# Editing a nanobody against an Actinomycetota peptidyl-prolyl cis-trans isomerase

Target isomerase (possibly one domain of the protein): MEAVSATSGQKPEIEFPDGPPPADLVITDLVVGDGAEAVPGGTVEVHYVGVEFDTGDEFDSSWGRGESIEFPLRGLIQGWQDGIPGMRVGGRRQLVIPPEQAYGPAGGGHRLSGKTLIFVIDLLATR

Starting nanobody: DVQLQASGGGSVQAGGSLRLSCVASQNVENFWHLGWYRQVPGSQRERVALITYIGIHYAGSVEGRFTISRDNAKNSIYLQMNNLKPEDSAVYYCRAQGLRSYWGQGTQVTVSS

Predicted starting complex, target first:
Amino acid sequence: MEAVSATSGQKPEIEFPDGPPPADLVITDLVVGDGAEAVPGGTVEVHYVGVEFDTGDEFDSSWGRGESIEFPLRGLIQGWQDGIPGMRVGGRRQLVIPPEQAYGPAGGGHRLSGKTLIFVIDLLATR
Amino acid sequence: DVQLQASGGGSVQAGGSLRLSCVASQNVENFWHLGWYRQVPGSQRERVALITYIGIHYAGSVEGRFTISRDNAKNSIYLQMNNLKPEDSAVYYCRAQGLRSYWGQGTQVTVSS
């Protein structure tokens, strides 16, 4: 029997959808947590991995050292600020973030400008 | 192989400021995490500040007083330390991390009361 309290402690594999990137933020709970709920403007402790939608290339992750990271949501890229509230501790959530909620349109000077990003985020704690 | 050269440490009175610099031998914008850590003899290194692609993290003990930044054109990472306290005294190390992790040799900061 798979209990709802089971959570993955391992770095996820991210599946790449066929077709064009979504126009808007897509939020998908891969595992629904049973702990405290993240709220707008709160602080979250996470493990995460981020890849480019188009190539699958990994560009950021906390998993390499096994150290989680605590972030205040305020000041993070907009897709995280919009996509994480409502997530509960113990959960795993996928965000597909359009450029407008990440690093802006192509030609903006950031390495990830114009890119749709896929994150998978484990919420370990929130306050 | 990536080499990191930290500098800017020194002695300062409580309430003073210092700016640490760390120059990398390769392009810093390709690393996932750029950060500063510190170590007091007999303790483990503690994370002080970290730049990631999604945002910036500060340890609670330095938030509001320290500012991490980078200059990609100079392959450099900085730590502006204001309102320094004696408990900020430590060896400060810069770190660049992607698939591999690289450390600078450290620079001593000493804050006297």
């Amino acid at each position: 029997m798979e209990a709802v309290s089971a959570t993955s402690g391992q770095k996820p594999e991210i599946e790449f959808p066929d077709g064009p990137p979504p126009a808007d933020l897509v939020i998908t709970d891969l595992v629904v947590g049973d702990g405290a709920e993240a709220v707008p403007g709160g602080t979250v402790e996470v493990h995460y991995v981020g890849v480019e939608f188009d190539t699958g290339d990994e560009f950021d992750s906390s998993w390499g050292r096994g150290e989680s990271i605590e972030f205040p949501l305020r000041g993070l890229i907009q897709g995280w600020q919009d996509g994480i509230p409502g997530m509960r501790v113990g959960g795993r959530r996928q965000l597909v973030i359009p450029p407008e909620q990440a690093y802006g349109p192509a030609g903006g000077g950031h390495r990830l400008s114009g890119k749709t990003l896929i994150f998978v985020i484990d919420l370990l704690a929130t306050r | 192989d990536v080499q990191l050269q930290a500098s800017g440490g020194g002695s300062v009175q409580a309430g003073g400021s210092l700016r640490l610099s760390c120059v990398a031998s390769q392009n810093v914008e390709n690393f996932w995490h750029l950060g500063w850590y510190r170590q007091v003899p007999g303790s483990q290194r503690e994370r002080v500040a970290l730049i990631t692609y999604i945002g910036i993290h500060y340890a609670g003990s330095v938030e509001g007083r320290f500012t991490i930044s980078r200059d990609n054109a100079k392959n450099s990472i900085y730590l502006q330390m204001n309102n320094l306290k004696p408990e900020d005294s430590a060896v400060y190390y810069c770190r660049a991390q992607g698939l591999r992790s690289y450390w600078g040799q450290g620079t001593q900061v000493t804050v006297s009361s």

The site centered on the target's aromatic residues Tyr48, Phe59, Phe71, Trp80 and Phe119, flanked by charged Asp60, Arg65 and Glu67. The nanobody met it through CDR1, CDR2 and CDR3, with framework Arg47 forming a salt bridge to target Glu67.

All structures and binding outcomes here were computed, not measured. Numbering is sequential along each chain rather than by an antibody scheme. Every edit was made in the nanobody, and each mutant was compared with the baseline, the best design up to that point.

## Trp32→Tyr and His57→Arg

The mutant with Trp32→Tyr in CDR1 and His57→Arg in CDR2 came out behind in the prediction. Trp32 had rested against target residues Glu58 through Ser61, while His57 had packed on target Ile69 and Phe71 and hydrogen-bonded to the Glu70 backbone. The mutant could not be placed reliably, leaving its contacts unknown.

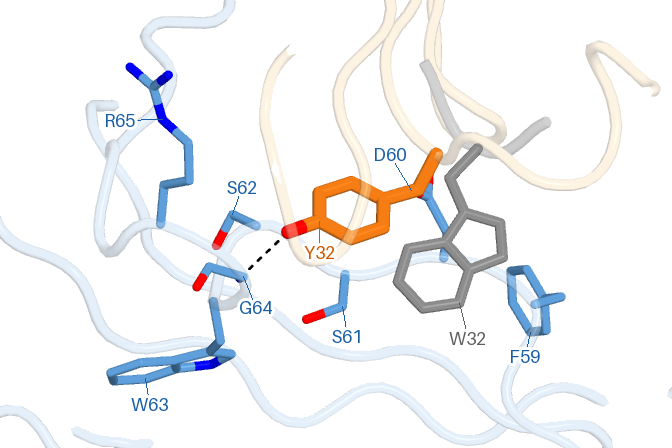
Trp32→Tyr is shown near target Phe59, Asp60 and Ser61, with the old side chain gray, the new one orange and target residues blue. These views use one predicted model apiece and draw its polar contacts as dashes; only those that persist from model to model count as bonds in the text.

## Tyr53→Arg and Gly55→Phe

Two CDR2 edits, Tyr53→Arg and Gly55→Phe, ranked far lower. Tyr53 had packed on target Phe59, Asp60 and Leu112 and hydrogen-bonded to Arg111; Gly55 had grazed target Phe71 and Leu76. No dependable binding mode emerged, though charge repulsion at 53 and crowding at 55 were both plausible.

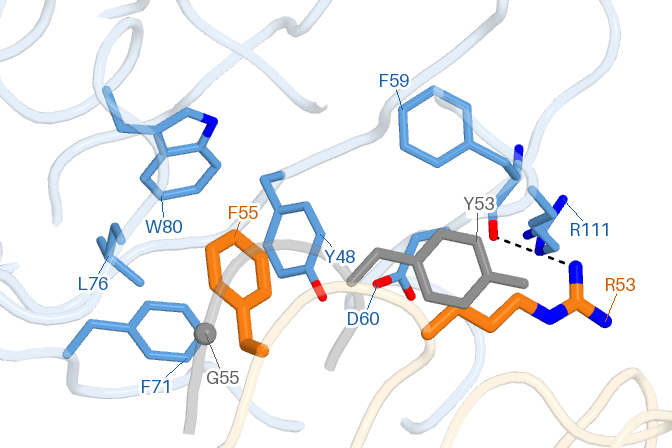
Tyr53→Arg and Gly55→Phe appear with target Phe59, Phe71, Leu76 and Arg111.

## Leu50→Val and Thr52→Leu

With Leu50→Val and Thr52→Leu in CDR2, the modelled interface deteriorated. Leu50 had brushed target Ile69, and Thr52 had packed on target Phe71. The mutant's position was too uncertain to show whether shrinking one or enlarging the other mattered.

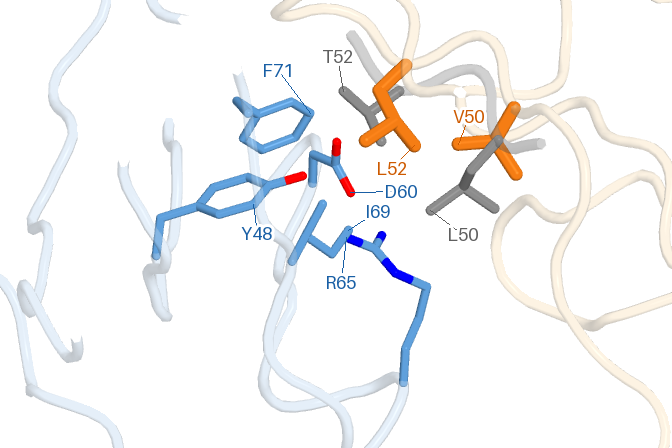
Leu50→Val and Thr52→Leu are drawn beside target Ile69 and Phe71.

## Leu50→Trp and Tyr53→Leu

Leu50→Trp with Tyr53→Leu fell far behind in the prediction. The edits put a bulky ring where leucine had lightly touched target Ile69 and removed the hydroxyl available to target Arg111. Without a trustworthy complex, neither could be singled out.

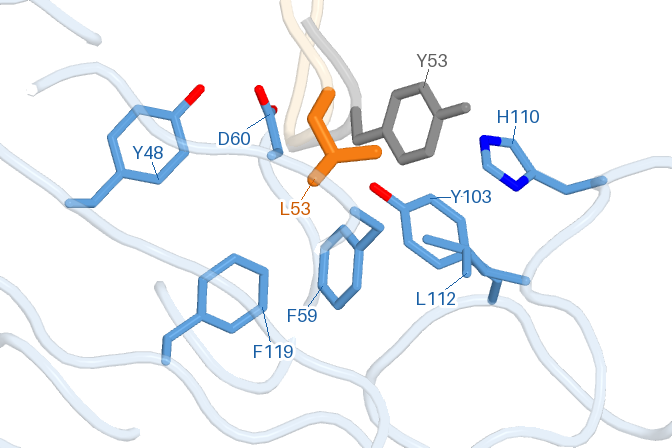
Tyr53→Leu is shown among target Phe59, Asp60, Tyr103 and Leu112.

## Tyr53→Ser

Tyr53→Ser ranked far higher and became the baseline. Serine gave up contact with target Leu112 and Arg111 but retained the packing on Phe59 and Asp60, along with its own backbone hydrogen bonds to Asp60 and Tyr103. It also gained a side-chain hydrogen bond to target Asp60, suggesting that a short donor suited this carboxylate better than a large ring.

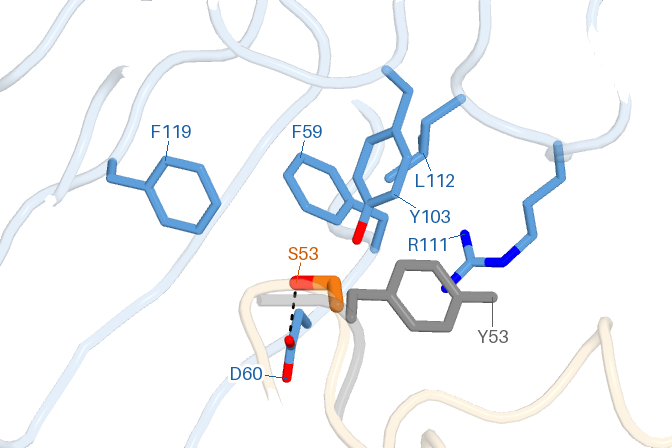
Tyr53→Ser appears with target Phe59, Asp60, Tyr103 and Arg111.

## Thr52→Arg

The modelled interface deteriorated sharply with Thr52→Arg. Threonine had sat against target Phe71, whereas the mutant found no convincing placement. A long, charged side chain probably fitted poorly beside that ring.

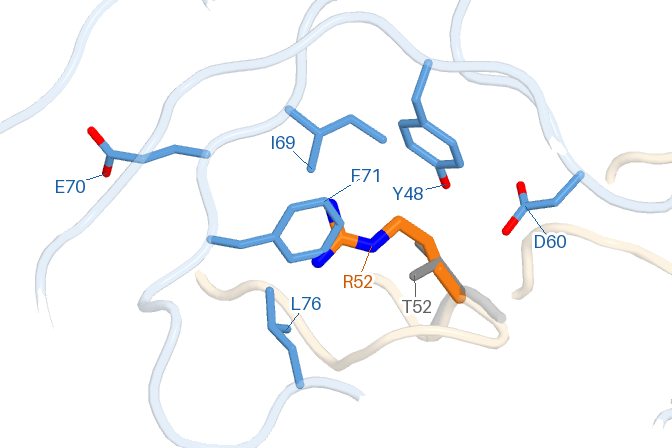
Thr52→Arg is overlaid on the baseline's pose near target Tyr48, Ile69 and Phe71.

## Thr52→Ser and Ser53→Leu

Thr52→Ser plus Ser53→Leu ranked far lower. The first edit removed a methyl group beside target Phe71, and the second removed the hydroxyl that bonded to target Asp60. Either might have contributed, but the mutant's orientation was unresolved.

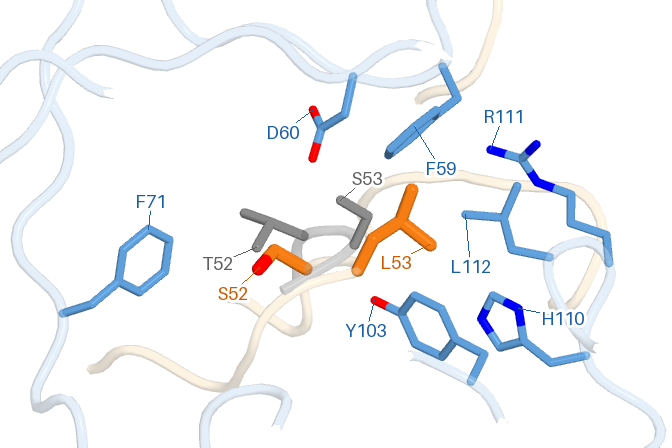
Thr52→Ser and Ser53→Leu are shown with target Phe59, Asp60 and Phe71.

## Trp32→Asn and His57→Asn

The Trp32→Asn, His57→Asn mutant came out far behind in the prediction. The asparagines preserved hydrogen bonds to the backbone of target Phe59 and Glu70, respectively. However, Asn32 no longer packed on target Glu58, nor Asn57 on target Phe71, so lost surface contact was a likely cost.

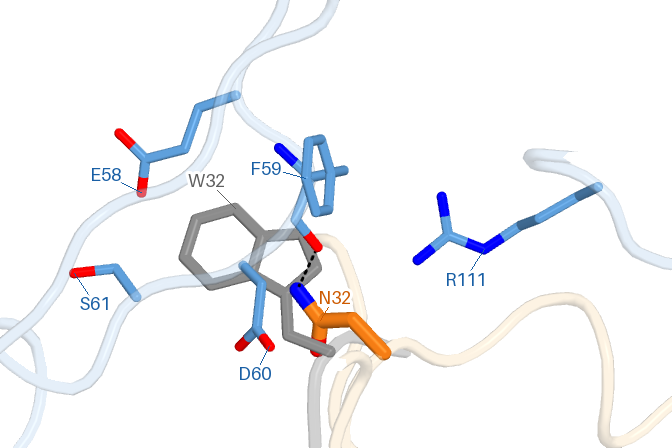
Trp32→Asn is drawn against target Glu58, Phe59 and Asp60.

## Leu50→Lys and Gly55→Asn

Leu50→Lys and Gly55→Asn together ranked far lower. Both brought polar groups to hydrophobic surfaces, near target Ile69 and near target Phe71 and Leu76. That mismatch remained a guess, since no reliable complex was obtained.

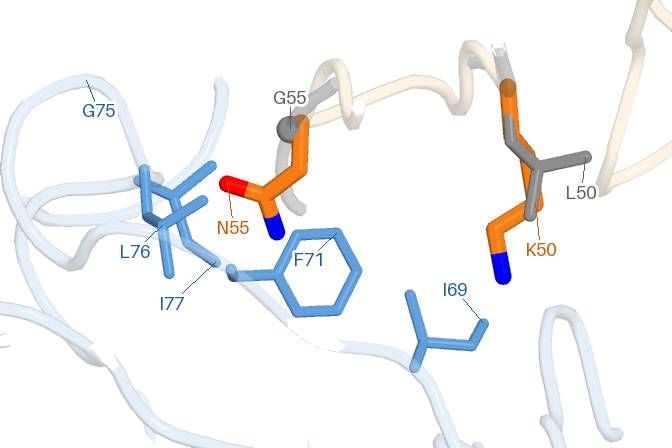
Leu50→Lys and Gly55→Asn are overlaid on the baseline's pose beside target Ile69, Phe71 and Leu76.

## Ile54→Leu and Gly55→Ile

With Ile54→Leu and Gly55→Ile in CDR2, the modelled interface deteriorated greatly. Ile54 had nestled among target Tyr48, Phe71, Ile77, Trp80 and Phe119, with a backbone-to-backbone hydrogen bond to Ile77. The mutant's placement was uncertain; altered branching or the loss of a compact, flexible glycine could have disturbed this fit.

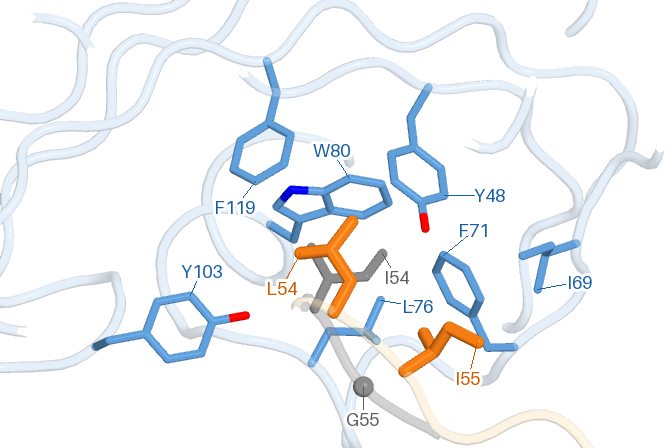
Ile54→Leu and Gly55→Ile appear among target Phe71, Leu76, Trp80 and Phe119.

## Ile54→Val and His57→Ser

Ile54→Val with His57→Ser came out far ahead in the prediction, and both edits entered the baseline. Val54 lost target Tyr48 but kept the remaining pocket contacts and the bond to Ile77. Ser57 lost target Ile69 but still packed on Phe71 and bonded to the Glu70 backbone. Smaller side chains may have let the loop settle better, although the contacts alone did not explain the gain.

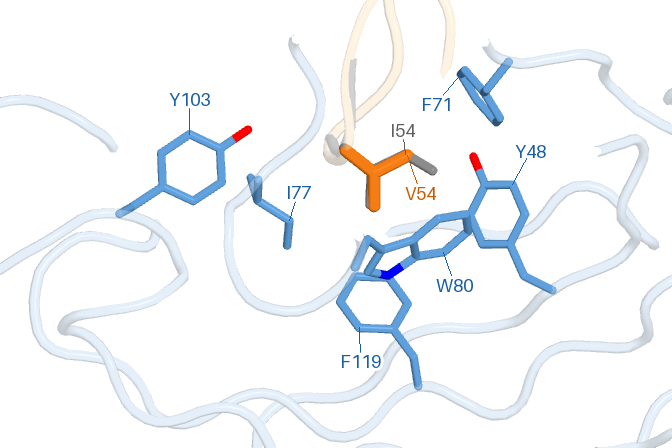
Ile54→Val is shown among target Phe71, Ile77, Trp80 and Phe119.

## Ser57→Ile

Ser57→Ile ranked far lower. Isoleucine still packed on target Phe71, but its hydrocarbon side chain could not hydrogen-bond to the Glu70 backbone. Nanobody Arg47 also lost its bond to the target's Ser68 backbone, and nanobody Leu50 its packing on target Ile69. The serine hydroxyl apparently helped secure this whole edge.

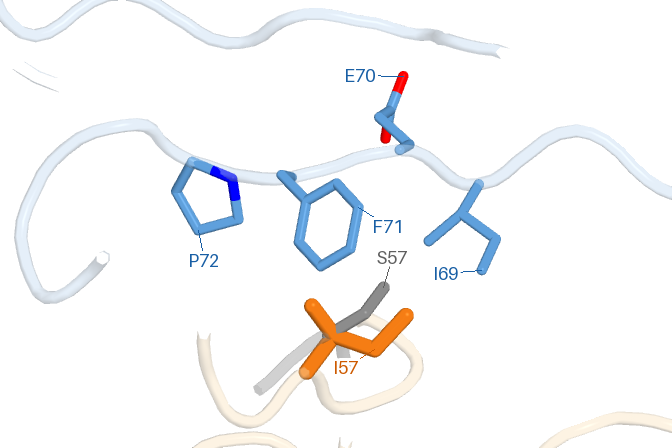
Ser57→Ile is drawn beside target Ile69, Glu70 and Phe71.

## Thr52→Ser

On its own, Thr52→Ser came out behind in the prediction. Both residues packed on target Phe71, so the contacts offered no explanation. Threonine's extra methyl may have filled the space more snugly or steadied the loop.

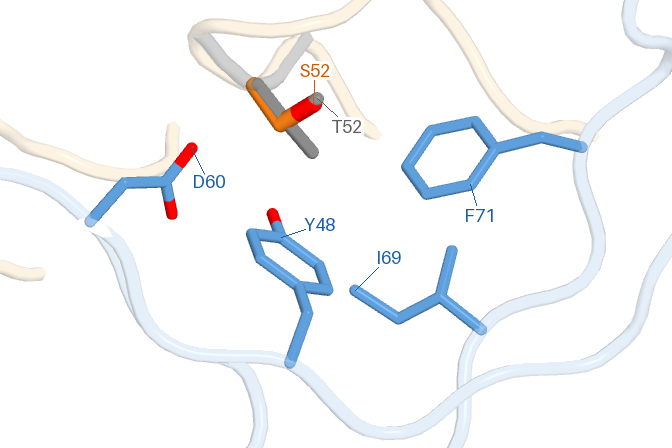
Thr52→Ser appears near target Tyr48, Ile69 and Phe71.

## His33→Ile and Arg95→His

The modelled interface deteriorated with His33→Ile in CDR1 and Arg95→His in CDR3. His33 had hydrogen-bonded to target Tyr48 and Asp60, which Ile33 merely skimmed. His95 packed on target Arg65 more closely than Arg95 had, and nanobody Tyr37 and Gln97 also gained contact with it. The lost hydrogen bonds probably outweighed those gains.

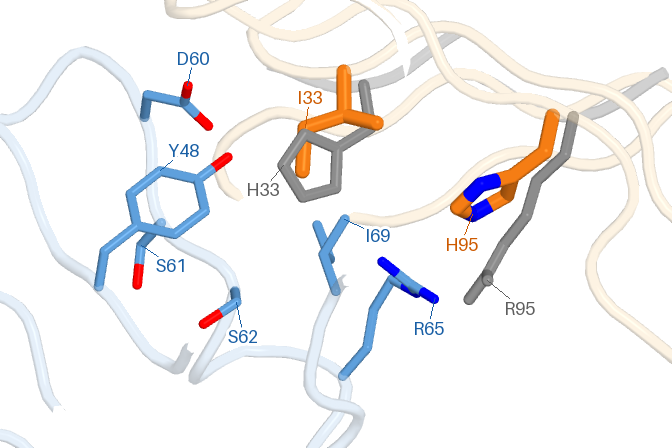
His33→Ile and Arg95→His are shown with target Tyr48, Asp60 and Arg65.

## Gly55→Arg and Ser101→Ala

Gly55→Arg, paired with Ser101→Ala in CDR3, ranked far lower. Gly55 had lightly touched target Phe71 and Leu76, and Ser101 target Arg65. Like the earlier mutants replacing Gly55, this one had no credible placement, hinting at little room there, though each carried a second edit.

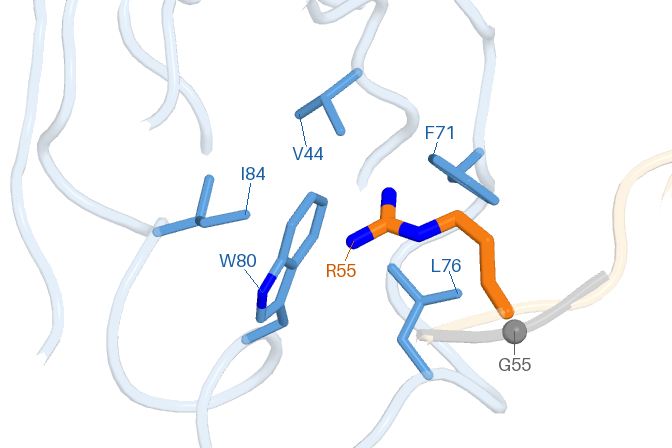
Gly55→Arg is overlaid on the baseline's pose near target Phe71, Leu76 and Trp80.

## Trp32→Asn and Val54→Ile

Trp32→Asn with Val54→Ile finished far behind in the prediction. Ile54 made the same contacts as valine. Asn32 bonded to the target's Phe59 backbone but lost the packing on Glu58 and Phe59, and nanobody Glu29 lost its backbone hydrogen bond to target Arg111. The visible losses thus lay around CDR1, although a cost from Ile54 could not be excluded.

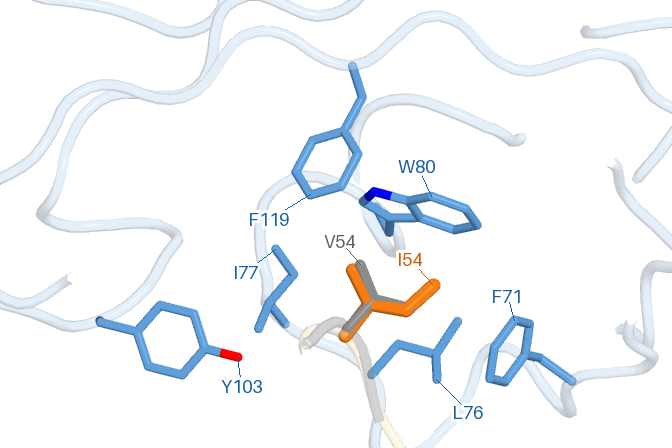
Val54→Ile is drawn among target Phe71, Ile77, Trp80 and Phe119.

## Leu99→Tyr and Ser101→Glu

With Leu99→Tyr and Ser101→Glu in CDR3, the modelled interface improved, and both edits joined the baseline. Leu99 had made no consistent contact, and Tyr99 only brushed target Glu58. Glu101 turned serine's faint contact with target Arg65 into a salt bridge. That charge pairing was the likelier contributor, but neither edit was tested alone.

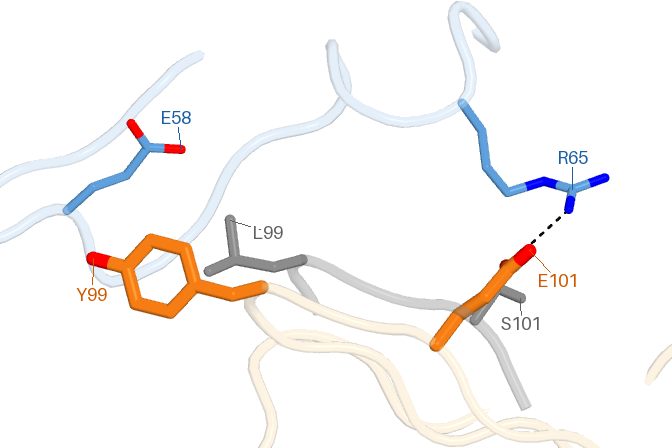
Leu99→Tyr and Ser101→Glu appear with target Glu58 and Arg65.

## Trp32→Asn and Arg95→Asp

Trp32→Asn with Arg95→Asp ranked lower. Asp95 replaced a like-charge encounter with target Arg65 by a salt bridge, and nanobody Tyr37 gained a hydrogen bond to the same arginine. Asn32 added a hydrogen bond to target Arg111 but lost the packing on Glu58. The new polar contacts may not have compensated for tryptophan's broad ring.

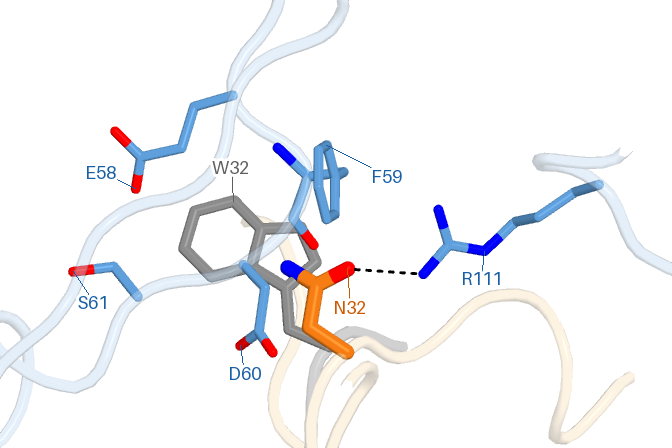
Trp32→Asn is shown beside target Glu58, Phe59, Asp60 and Arg111.

## The resulting design

The best design carried Tyr53→Ser, Ile54→Val, His57→Ser, Leu99→Tyr and Ser101→Glu. It came out far ahead of the starting nanobody in the prediction, with a confidently modelled interface.

Final nanobody: DVQLQASGGGSVQAGGSLRLSCVASQNVENFWHLGWYRQVPGSQRERVALITSVGISYAGSVEGRFTISRDNAKNSIYLQMNNLKPEDSAVYYCRAQGYREYWGQGTQVTVSS

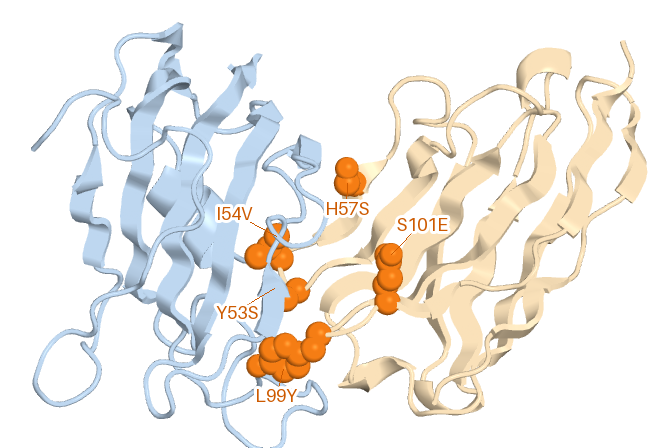
The whole final complex is shown with the target pale blue, the nanobody pale orange and the changed side chains as orange spheres.

## What this target wants from a binder

The predictions favored a compact CDR2. Nanobody Val54 supplied a small, branched hydrophobic side chain to the pocket of target Phe71, Ile77, Trp80 and Phe119, with Thr52 alongside Phe71 and Leu50 on Ile69. Short hydrogen-bond donors suited nanobody positions 53 and 57, where serines engaged target Asp60 and the Glu70 backbone.

Around that core, the models favored keeping nanobody Trp32 across target Glu58 to Asp60, His33 bonded to target Tyr48 and Asp60, and Arg47 paired with target Glu67. An acidic side chain at nanobody position 101 appeared to suit target Arg65.

The clearest things to avoid, each tested alone, were arginine or serine at nanobody position 52 and isoleucine at 57. Replacing the nanobody's Trp32, His33, Leu50 or Gly55 also accompanied poorer predictions, but only in paired edits, so that advice is less certain.